# Designing an antibody Fv against a DUF951 protein

The binder covers a surface of strands, loops and part of a helix, where hydrophobic side chains lie among lysines and arginines. It belongs to a DUF951 domain-containing protein from Chloroflexota. All structures and binding outcomes here are computed, not measured.

Target: MQQPLHFALGDRLRMRKKHPCGSFDWEVVRIGADIGIVCERCGRRVLLPRSQVERRIKEILPRKVKTQDDFFKEE

Starting design: VH: QVQLVQSEAEVKKPGSSVKVSCKASGGSFSKSTISWVRQAPGQGLEWMGGIINFFDATNYAQKFQGRVTITADKSTSTAYMELSSLRSEDTAVYYCARDSDYKRPYLYIPLAYWGQGTLVTVSS VL: DIQMTQSPSSLSASVGDRVTITCRASQSISSDLNWYQQKPGKAPKLLIYAASKLQSGVPSRFSGSGSGTDFTLTISSLQPEDFATYYCQQSWSLPWTFGQGTKVEIK

A model of the two together, with the target as the first chain:
């Protein structure tokens, strides 16, 4: 049985499919049973079950150096 | 302006299925998430499920898993909710709702804009 | 699933009154709490998002507060058009869940 991926806040996910804004890349902004991700180019935010995120990842990219405060201050 | 226009009211027999449509205009349908929420007469609001259009990712409340199918046609900017094996307790107004525009800050508002509702009556 | 409990179920108030409706989540939802107004025969309308942020076009007499598990919707000076049922809804985790609603009647 496949082990779940370990997600952390600030992880960067390259998805198999390109977003209409032109980017493949999403940042993890919420961790739980559901995973919140934000498109790195346009800022569109979605919440998906963990398994649906895992199925759609092409690769996990190097994490940007960010504080959690910077990450959660976007409004 | 974001507008969601739903199909007309329907009367159905128990055991049958209903498919409600939700045509969106304004905003970007392909980036949007469409949810379905129902309200039985005199009752509160109940989320049934939704579709994240870009990912073709569907999520259903456990109560409806196996009976509800949510789909979208990006070429017509129309979402659909099909509920099968109808029972009298499925009599309700069915709403579609869309998440906030991508121009908003990184806040998540899944039910920002609402359709007018579609009454589905299930009677024997 | 996160349970949302509203209080009171209904209330009657006069024009000009300050009205307070509370909403409690069964676990912390941070500030991911939205408020909706629904008039008879109409779809719900978003009033407040992120616990305290006023949706565009909503009168400033509406305000929201709280975080964690306890949230409040306040109407500072009730108007005749505020006769409606109000719902809280959490957007912290799937499935999205609503409070049972609070019916506000104008005396």
């Amino acid at each position: 049985m496949q082990q779940p991926l370990h997600f952390a806040l600030g992880d960067r996910l390259r998805m198999r499919k390109k977003h209409p804004c032109g980017s493949f890349d999403w940042e993890v902004v919420r961790i739980g049973a559901d995973i919140g991700i934000v498109c790195e180019r346009c800022g569109r935010r979605v919440l998906l079950p963990r398994s649906q995120v895992e199925r759609r990842i092409k690769e996990i990219l190097p994490r940007k150096v960010k504080t959690q405060d910077d990450f959660f201050k976007e409004e | 302006q974001v507008q969601l226009v739903q199909s007309e009211a329907e009367v159905k027999k128990p055991g049958s299925s209903v498919k409600v449509s939700c045509k969106a205009s304004g905003g970007s349908f392909s980036k949007s998430t469409i949810s379905w929420v129902r309200q039985a007469p005199g009752q509160g609001l109940e989320w049934m499920g939704g579709i994240i259009n870009f990912f073709d990712a569907t999520n259903y409340a456990q109560k409806f898993q196996g009976r509800v199918t949510i789909t979208a046609d990006k070429s017509t900017s129309t979402a659909y909710m099909e509920l099968s094996s109808l029972r009298s307790e499925d009599t309700a107004v069915y709403y579609c709702a869309r998440d906030s525009d991508y121009k908003r800050p990184y806040l998540y508002i899944p039910l920002a804009y609402w359709g007018q509702g579609t009454l589905v009556t299930v009677s024997s | 699933d996160i349970q949302m409990t509203q209080s009171p179920s209904s209330l009657s108030a006069s024009v000009g009154d300050r009205v307070t409706i509370t909403c409690r989540a069964s676990q912390s939802i941070s500030s991911d709490l939205n408020w909706y107004q629904q008039k008879p025969g109409k779809a719900p309308k978003l009033l407040i998002y992120a616990a305290s942020k006023l949706q565009s076009g909503v009168p400033s007499r509406f305000s929201g507060s709280g975080s964690g598990t306890d949230f409040t919707l306040t109407i500072s000076s009730l108007q005749p058009e505020d006769f409606a049922t109000y719902y809280c809804q959490q957007s912290w985790s799937l499935p999205w869940t609503f409070g049972q609603g609070t019916k506000v009647e104008i005396k």

Numbering is sequential along each chain. Binder residues carry VH or VL, and unprefixed residues are the target's. Each variant is built on and compared with the template, the best design so far.

## VH F55->R + VH Y102->F

VH F55 in CDR-H2 rests against M15, W26, I37, L48 and R56, while VH Y102 in CDR-H3 has no steady partner. How do arginine and phenylalanine fare there?

The variant underperforms in silico. It has no reliable pose, but arginine probably suits neither the hydrophobic patch nor the positive R56.

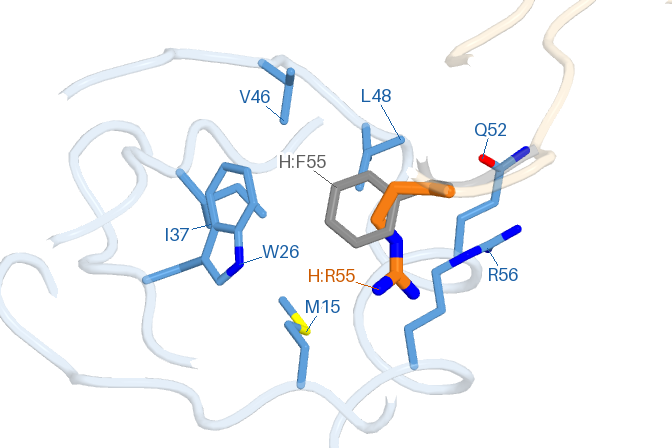
VH F55->R near W26, L48 and R56, with the old side chain gray, the new orange and the target blue. The close-ups each come from a single predicted structure, whose polar contacts are dashed; the text goes by what most predictions agree on, which may be fewer bonds.

## VH A57->N + VH L107->M + VL D32->N

VH A57 grazes L48, Q52 and R56, VH L107 brushes R45 and E75, and VL D32 in CDR-L1 forms a salt bridge with R30. What follows from changing all three?

In silico, this combination underperforms badly and cannot be placed with confidence. Neutralizing the partner of R30 is one possible cause.

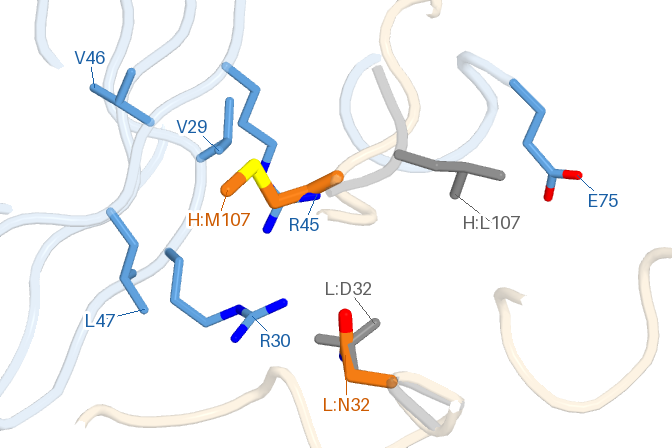
VH L107->M + VL D32->N near R30, R45 and E75.

## VH F54->H + VH D99->Q

VH F54 in CDR-H2 covers W26 and the loop from K17 to P20, and VH D99 in CDR-H3 pairs with R44. What do histidine and glutamine do here?

They underperform by a wide margin in silico, leaving the pose uncertain. Reduced hydrophobic packing, the missing negative charge or both may be responsible.

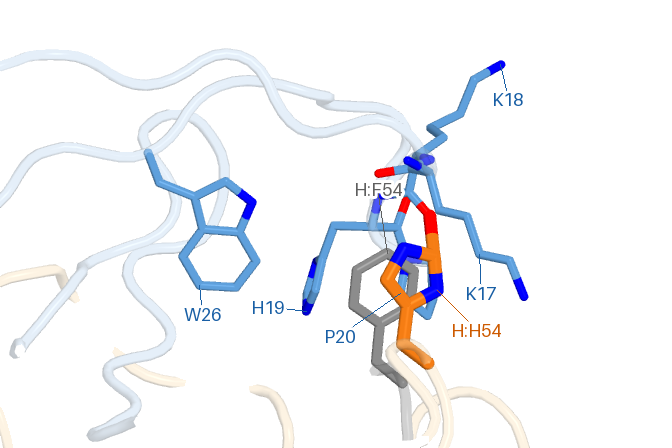
VH F54->H beside H19, P20 and W26.

## VH F55->L + VH D56->N

VH F55 sits on the patch around W26 and L48, and neighboring VH D56 makes a salt bridge with K17. How does a smaller hydrophobe beside a neutral amide compare?

The pair underperforms in silico. Without a dependable structure, lost aromatic surface and lost charge pairing are both plausible explanations.

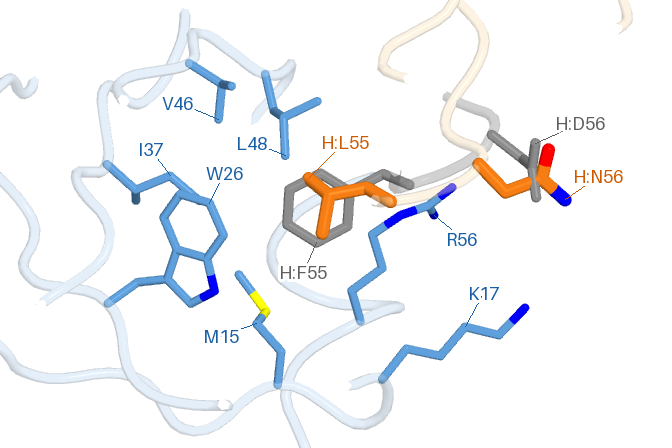
VH F55->L + VH D56->N near K17, W26 and L48.

## VH F55->Y + VH Y102->W + VL W96->L

VH F55 meets the hydrophobic patch, VH Y102 lacks a lasting contact, and VL W96 in CDR-L3 leans on L47. What comes of exchanging these aromatics?

The result strongly underperforms in silico, with no trustworthy pose. A buried hydroxyl or poorer coverage of L47 could be costly, though neither is isolated.

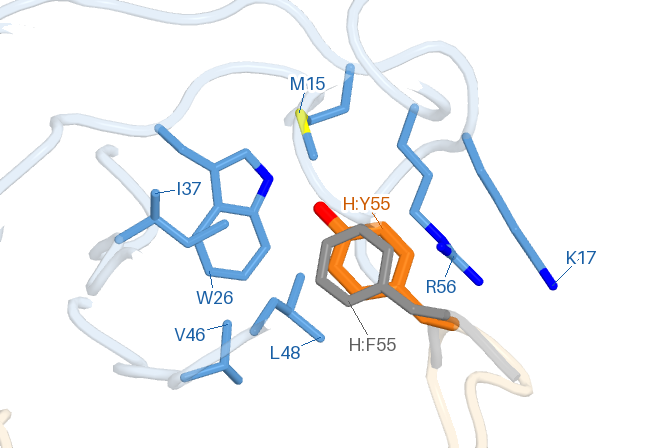
VH F55->Y facing M15, W26, I37 and L48.

## VH K31->D + VH T58->A

VH K31 in CDR-H1 touches H19, P20 and C21 and has a backbone hydrogen bond with R44. VH T58 has one with Q52. What happens when the first reverses charge and the second shrinks?

This variant outperforms in silico and becomes the template. VH D31 hydrogen-bonds to H19 and forms a salt bridge with R44, while VH A58 keeps the backbone bond. VH S100 loses its bond to R44. Placing an acid beside arginine likely helps, although the mutations are not separated.

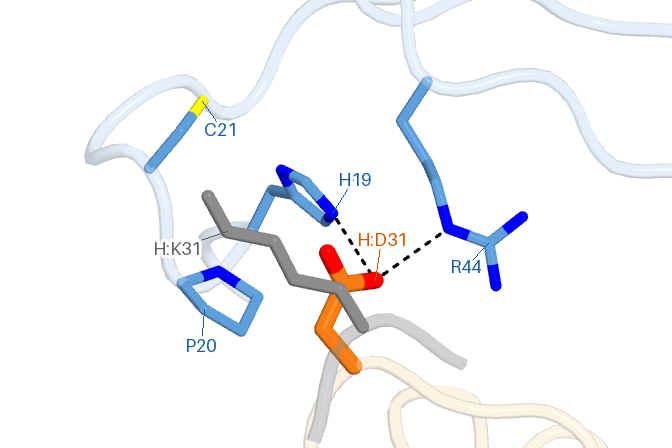
VH K31->D among H19, P20, C21 and R44.

## VH F55->L + VL L94->F

VH F55 spans the patch from M15 to R56, and VL L94 in CDR-L3 contacts D34 and P49. What if the two positions trade side chains?

The trade outperforms in silico and is carried forward. VL F94 adds packing against L47 and L48, while VH L55 retains only L48 and R56. Elsewhere, VH T33 bonds to R44, and VL D32 regains its bridge to R30. The new ring may more than repay the packing that VH gives up.

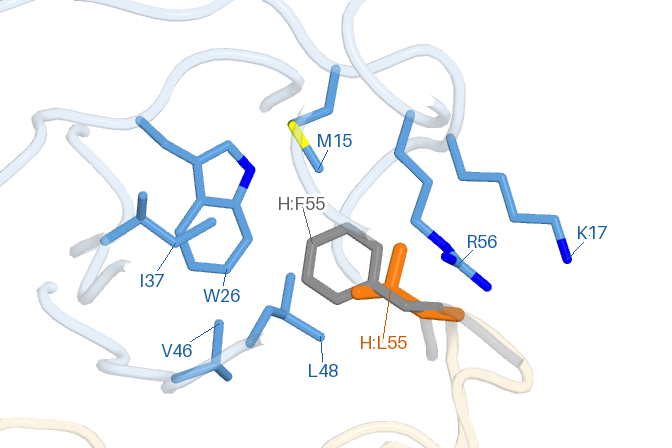
VH F55->L near W26, I37, L48 and R56.

## VH S28->N + VH Y102->D + VL D32->E

VH S28 in CDR-H1 has no regular partner. VH Y102 now lies against R44, bonded backbone to backbone, and VL D32 pairs with R30. How do an amide and two acids perform?

Together they outperform in silico, giving a new template. VL E32 bridges to R45 instead, VH N28 skims P20, and VH D102 makes no steady contact. Glutamate's longer reach and extra negative charge near a basic surface may both contribute.

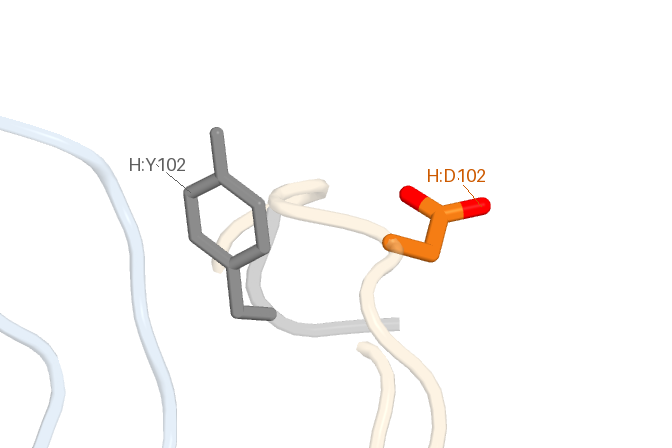
VH Y102->D, with no target residue close enough to be drawn.

## VH L107->G + VH I109->L + VL F94->L

In CDR-H3, VH L107 grazes R45 and VH I109 has no stable contact. VL F94 covers D34, L47, L48 and P49. What is the effect of glycine and two leucines?

In silico, the variant underperforms. VL L94 lets go of L47 and L48, and the new VH residues make only glancing contacts. The lost packing seems to outweigh new hydrogen bonds to Q52 and D34 elsewhere.

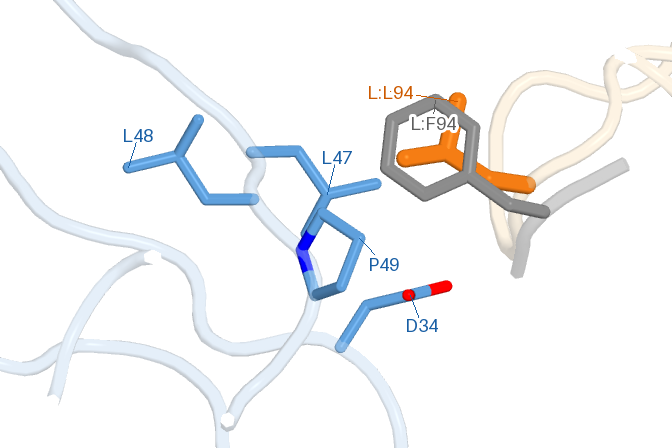
VL F94->L beside D34, L47, L48 and P49.

## VH I109->L + VL F94->L

VH I109 has no fixed partner, and VL F94 reaches L47 and L48. How do the same leucines fare with VH L107 intact?

They also underperform in silico, so the glycine is not needed for a decline. VH L109 only brushes R44, R45 and L47, apparently too little to replace the ring's packing.

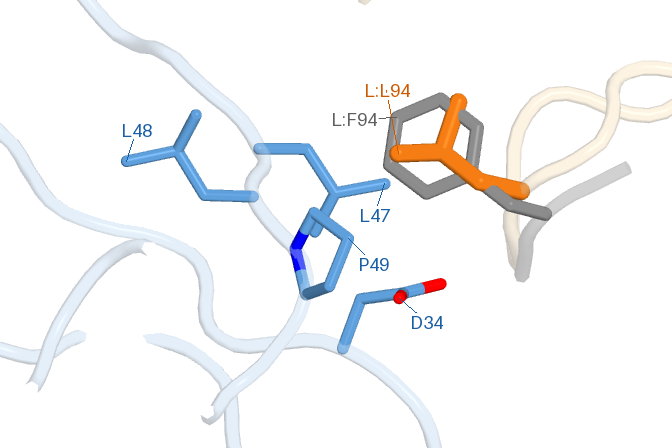
VL F94->L near D34 and L47 through P49.

## VH P105->L + VL F94->L

VH P105 in CDR-H3 lightly touches V38, G43 and R45, while VL F94 rests on L47 and L48. What does leucine at both positions bring?

This pairing underperforms in silico. VH L105 skims R44 and R45, and VH Y106 gains packing, but VH T33 loses its bond to R44. VL L94 again misses L47 and L48, a likely common cause.

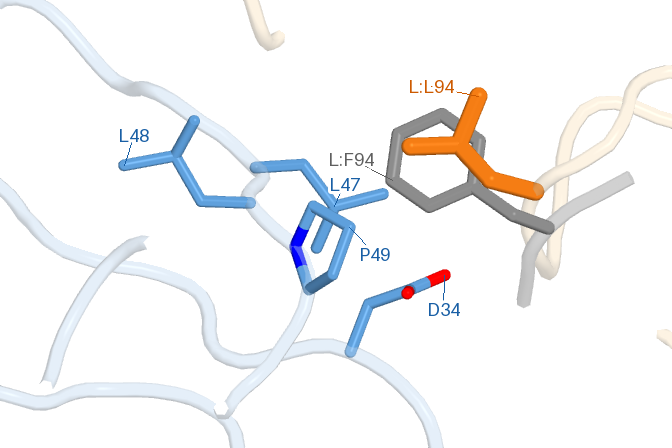
VL F94->L with D34, L47, L48 and P49.

## VH N59->Y + VH P105->V

VH N59 in CDR-H2 lies against P49, and VH P105 just reaches V38, G43 and R45. How do tyrosine and valine compare?

They underperform heavily in silico. VH Y59 still meets P49, VH V105 has no steady contact, and VH L55 and VH Y106 lose L48 and V29, respectively. Tyrosine's bulk or the loss of proline's rigidity may shift the loops.

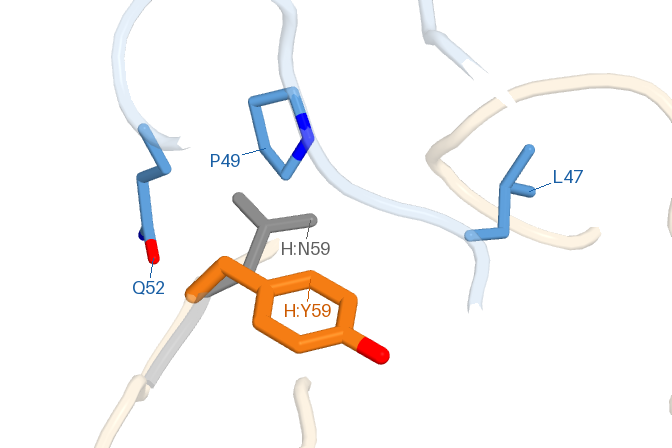
VH N59->Y near L47, P49 and Q52.

## VH T33->K + VH F54->H

VH T33 in CDR-H1 hydrogen-bonds to R44, and VH F54 nestles against K18, H19, P20 and W26. What results from lysine and histidine?

The variant greatly underperforms in silico, and its placement is uncertain. Lysine may repel R44, and histidine may be too polar for its site.

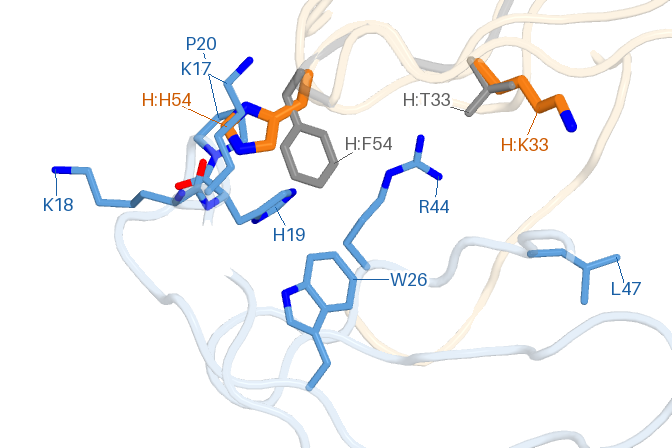
VH T33->K + VH F54->H near P20, W26 and R44.

## VH I109->L + VL Q55->Y + VL F94->L

Neither VH I109 nor VL Q55 in CDR-L2 consistently touches the target, whereas VL F94 contacts D34 and L47 through P49. What happens when tyrosine joins the two leucines?

The trio underperforms in silico. VL Y55 finds no steady partner, VH L109 grazes R44, and the missing contact with L47 and L48 remains the probable cost.

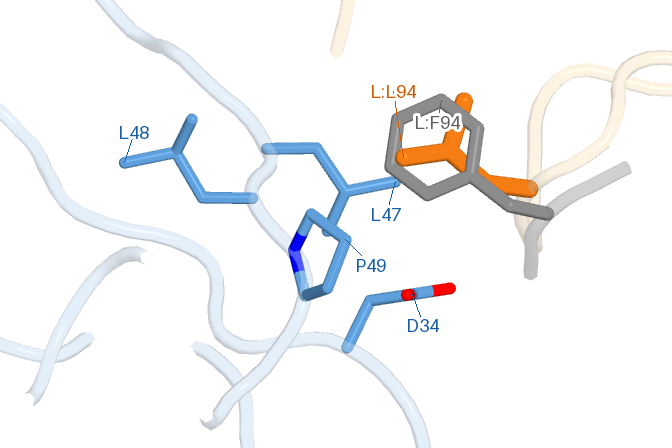
VL F94->L facing D34, L47, L48 and P49.

## VH F54->H + VH Y108->F

VH F54 sits against W26 and the loop around H19, and VH Y108 in CDR-H3 presses on R45 and L47. How do different rings fare?

By a large margin, they underperform in silico, without a reliable pose. Every variant containing VH H54 behaves this way, which casts suspicion on histidine, though it never appears alone.

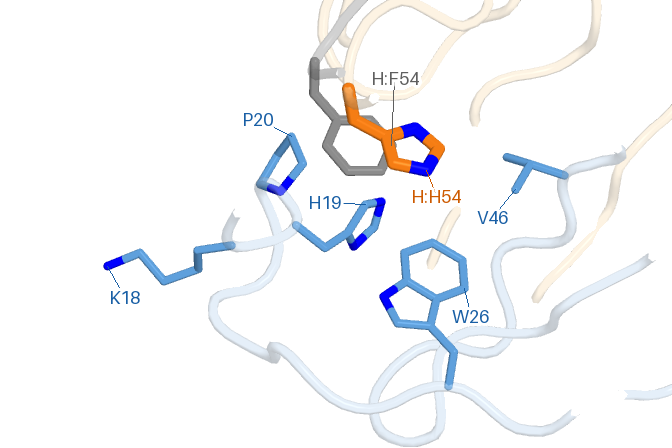
VH F54->H near K18, H19, P20 and W26.

## VH N59->Y + VH Y106->N + VL F94->P

VH N59 touches P49, VH Y106 covers V29 and has a backbone bond with R45, and VL F94 adds a backbone bond with D34 to its packing. What does replacing all three do?

The design underperforms severely in silico. VH Y59 keeps P49, but VH N106 loses V29, and VL P94 loses L48, P49 and the D34 bond. Proline lacks a backbone NH, which probably explains that missing bond.

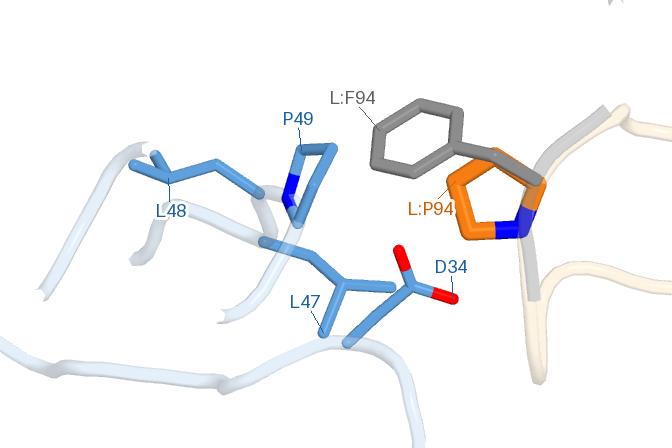
VL F94->P beside D34, L47, L48 and P49.

## VH F54->E + VH R104->L

VH F54 contacts K18, H19, P20 and W26, while VH R104 in CDR-H3 brushes G43. How does a more negative binder perform?

It underperforms in silico. VH E54 bridges to R44 but leaves K18 and W26, VH L104 has no steady partner, and VH D31 loses H19 and P20. Charge pairing apparently cannot replace the lost packing.

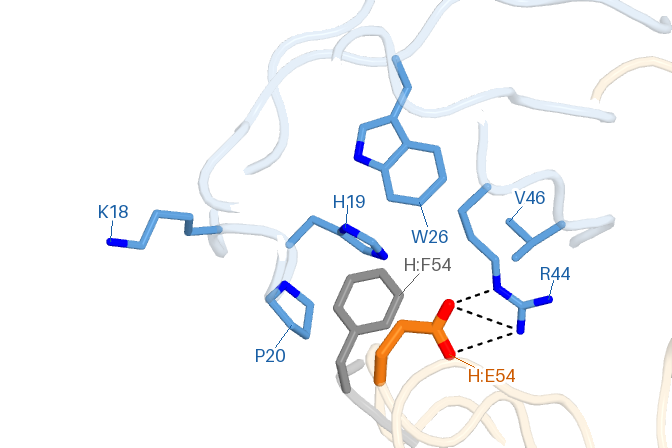
VH F54->E among H19, P20, W26 and R44.

## What the target wants

The best design combines VH S28->N + VH K31->D + VH F55->L + VH T58->A + VH Y102->D + VL D32->E + VL L94->F. It far outperforms the start in silico, with a confidently predicted interface.

Final design: VH: QVQLVQSEAEVKKPGSSVKVSCKASGGNFSDSTISWVRQAPGQGLEWMGGIINFLDAANYAQKFQGRVTITADKSTSTAYMELSSLRSEDTAVYYCARDSDDKRPYLYIPLAYWGQGTLVTVSS VL: DIQMTQSPSSLSASVGDRVTITCRASQSISSELNWYQQKPGKAPKLLIYAASKLQSGVPSRFSGSGSGTDFTLTISSLQPEDFATYYCQQSWSFPWTFGQGTKVEIK

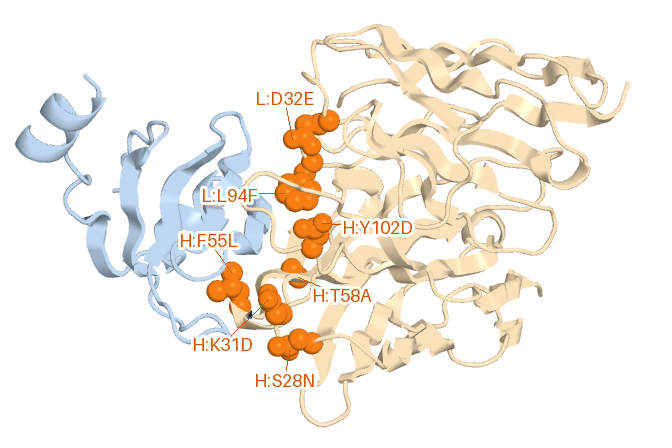
The final complex, with the target pale blue, the binder pale orange and mutated side chains as orange spheres.

The predictions favor acids facing the target's basic residues: VH D31 and VH D99 at R44, VH D56 at K17, and VL E32 at R45. The small, polar VH T33 also engages R44.

They favor aromatics on the hydrophobic surfaces: VH F54 on P20 and W26, VH Y106 on V29, and VL F94, VL W96 and VH Y108 around L47. Aliphatic VH I52 and VH L55 suffice beside L48.

They disfavor polar replacements for VH F54, leucine or proline in place of VL F94, tyrosine in place of VH N59, positive charge at VH 33 or 55, and neutralizing the paired acids. Because every variant combines mutations, each preference remains an inference.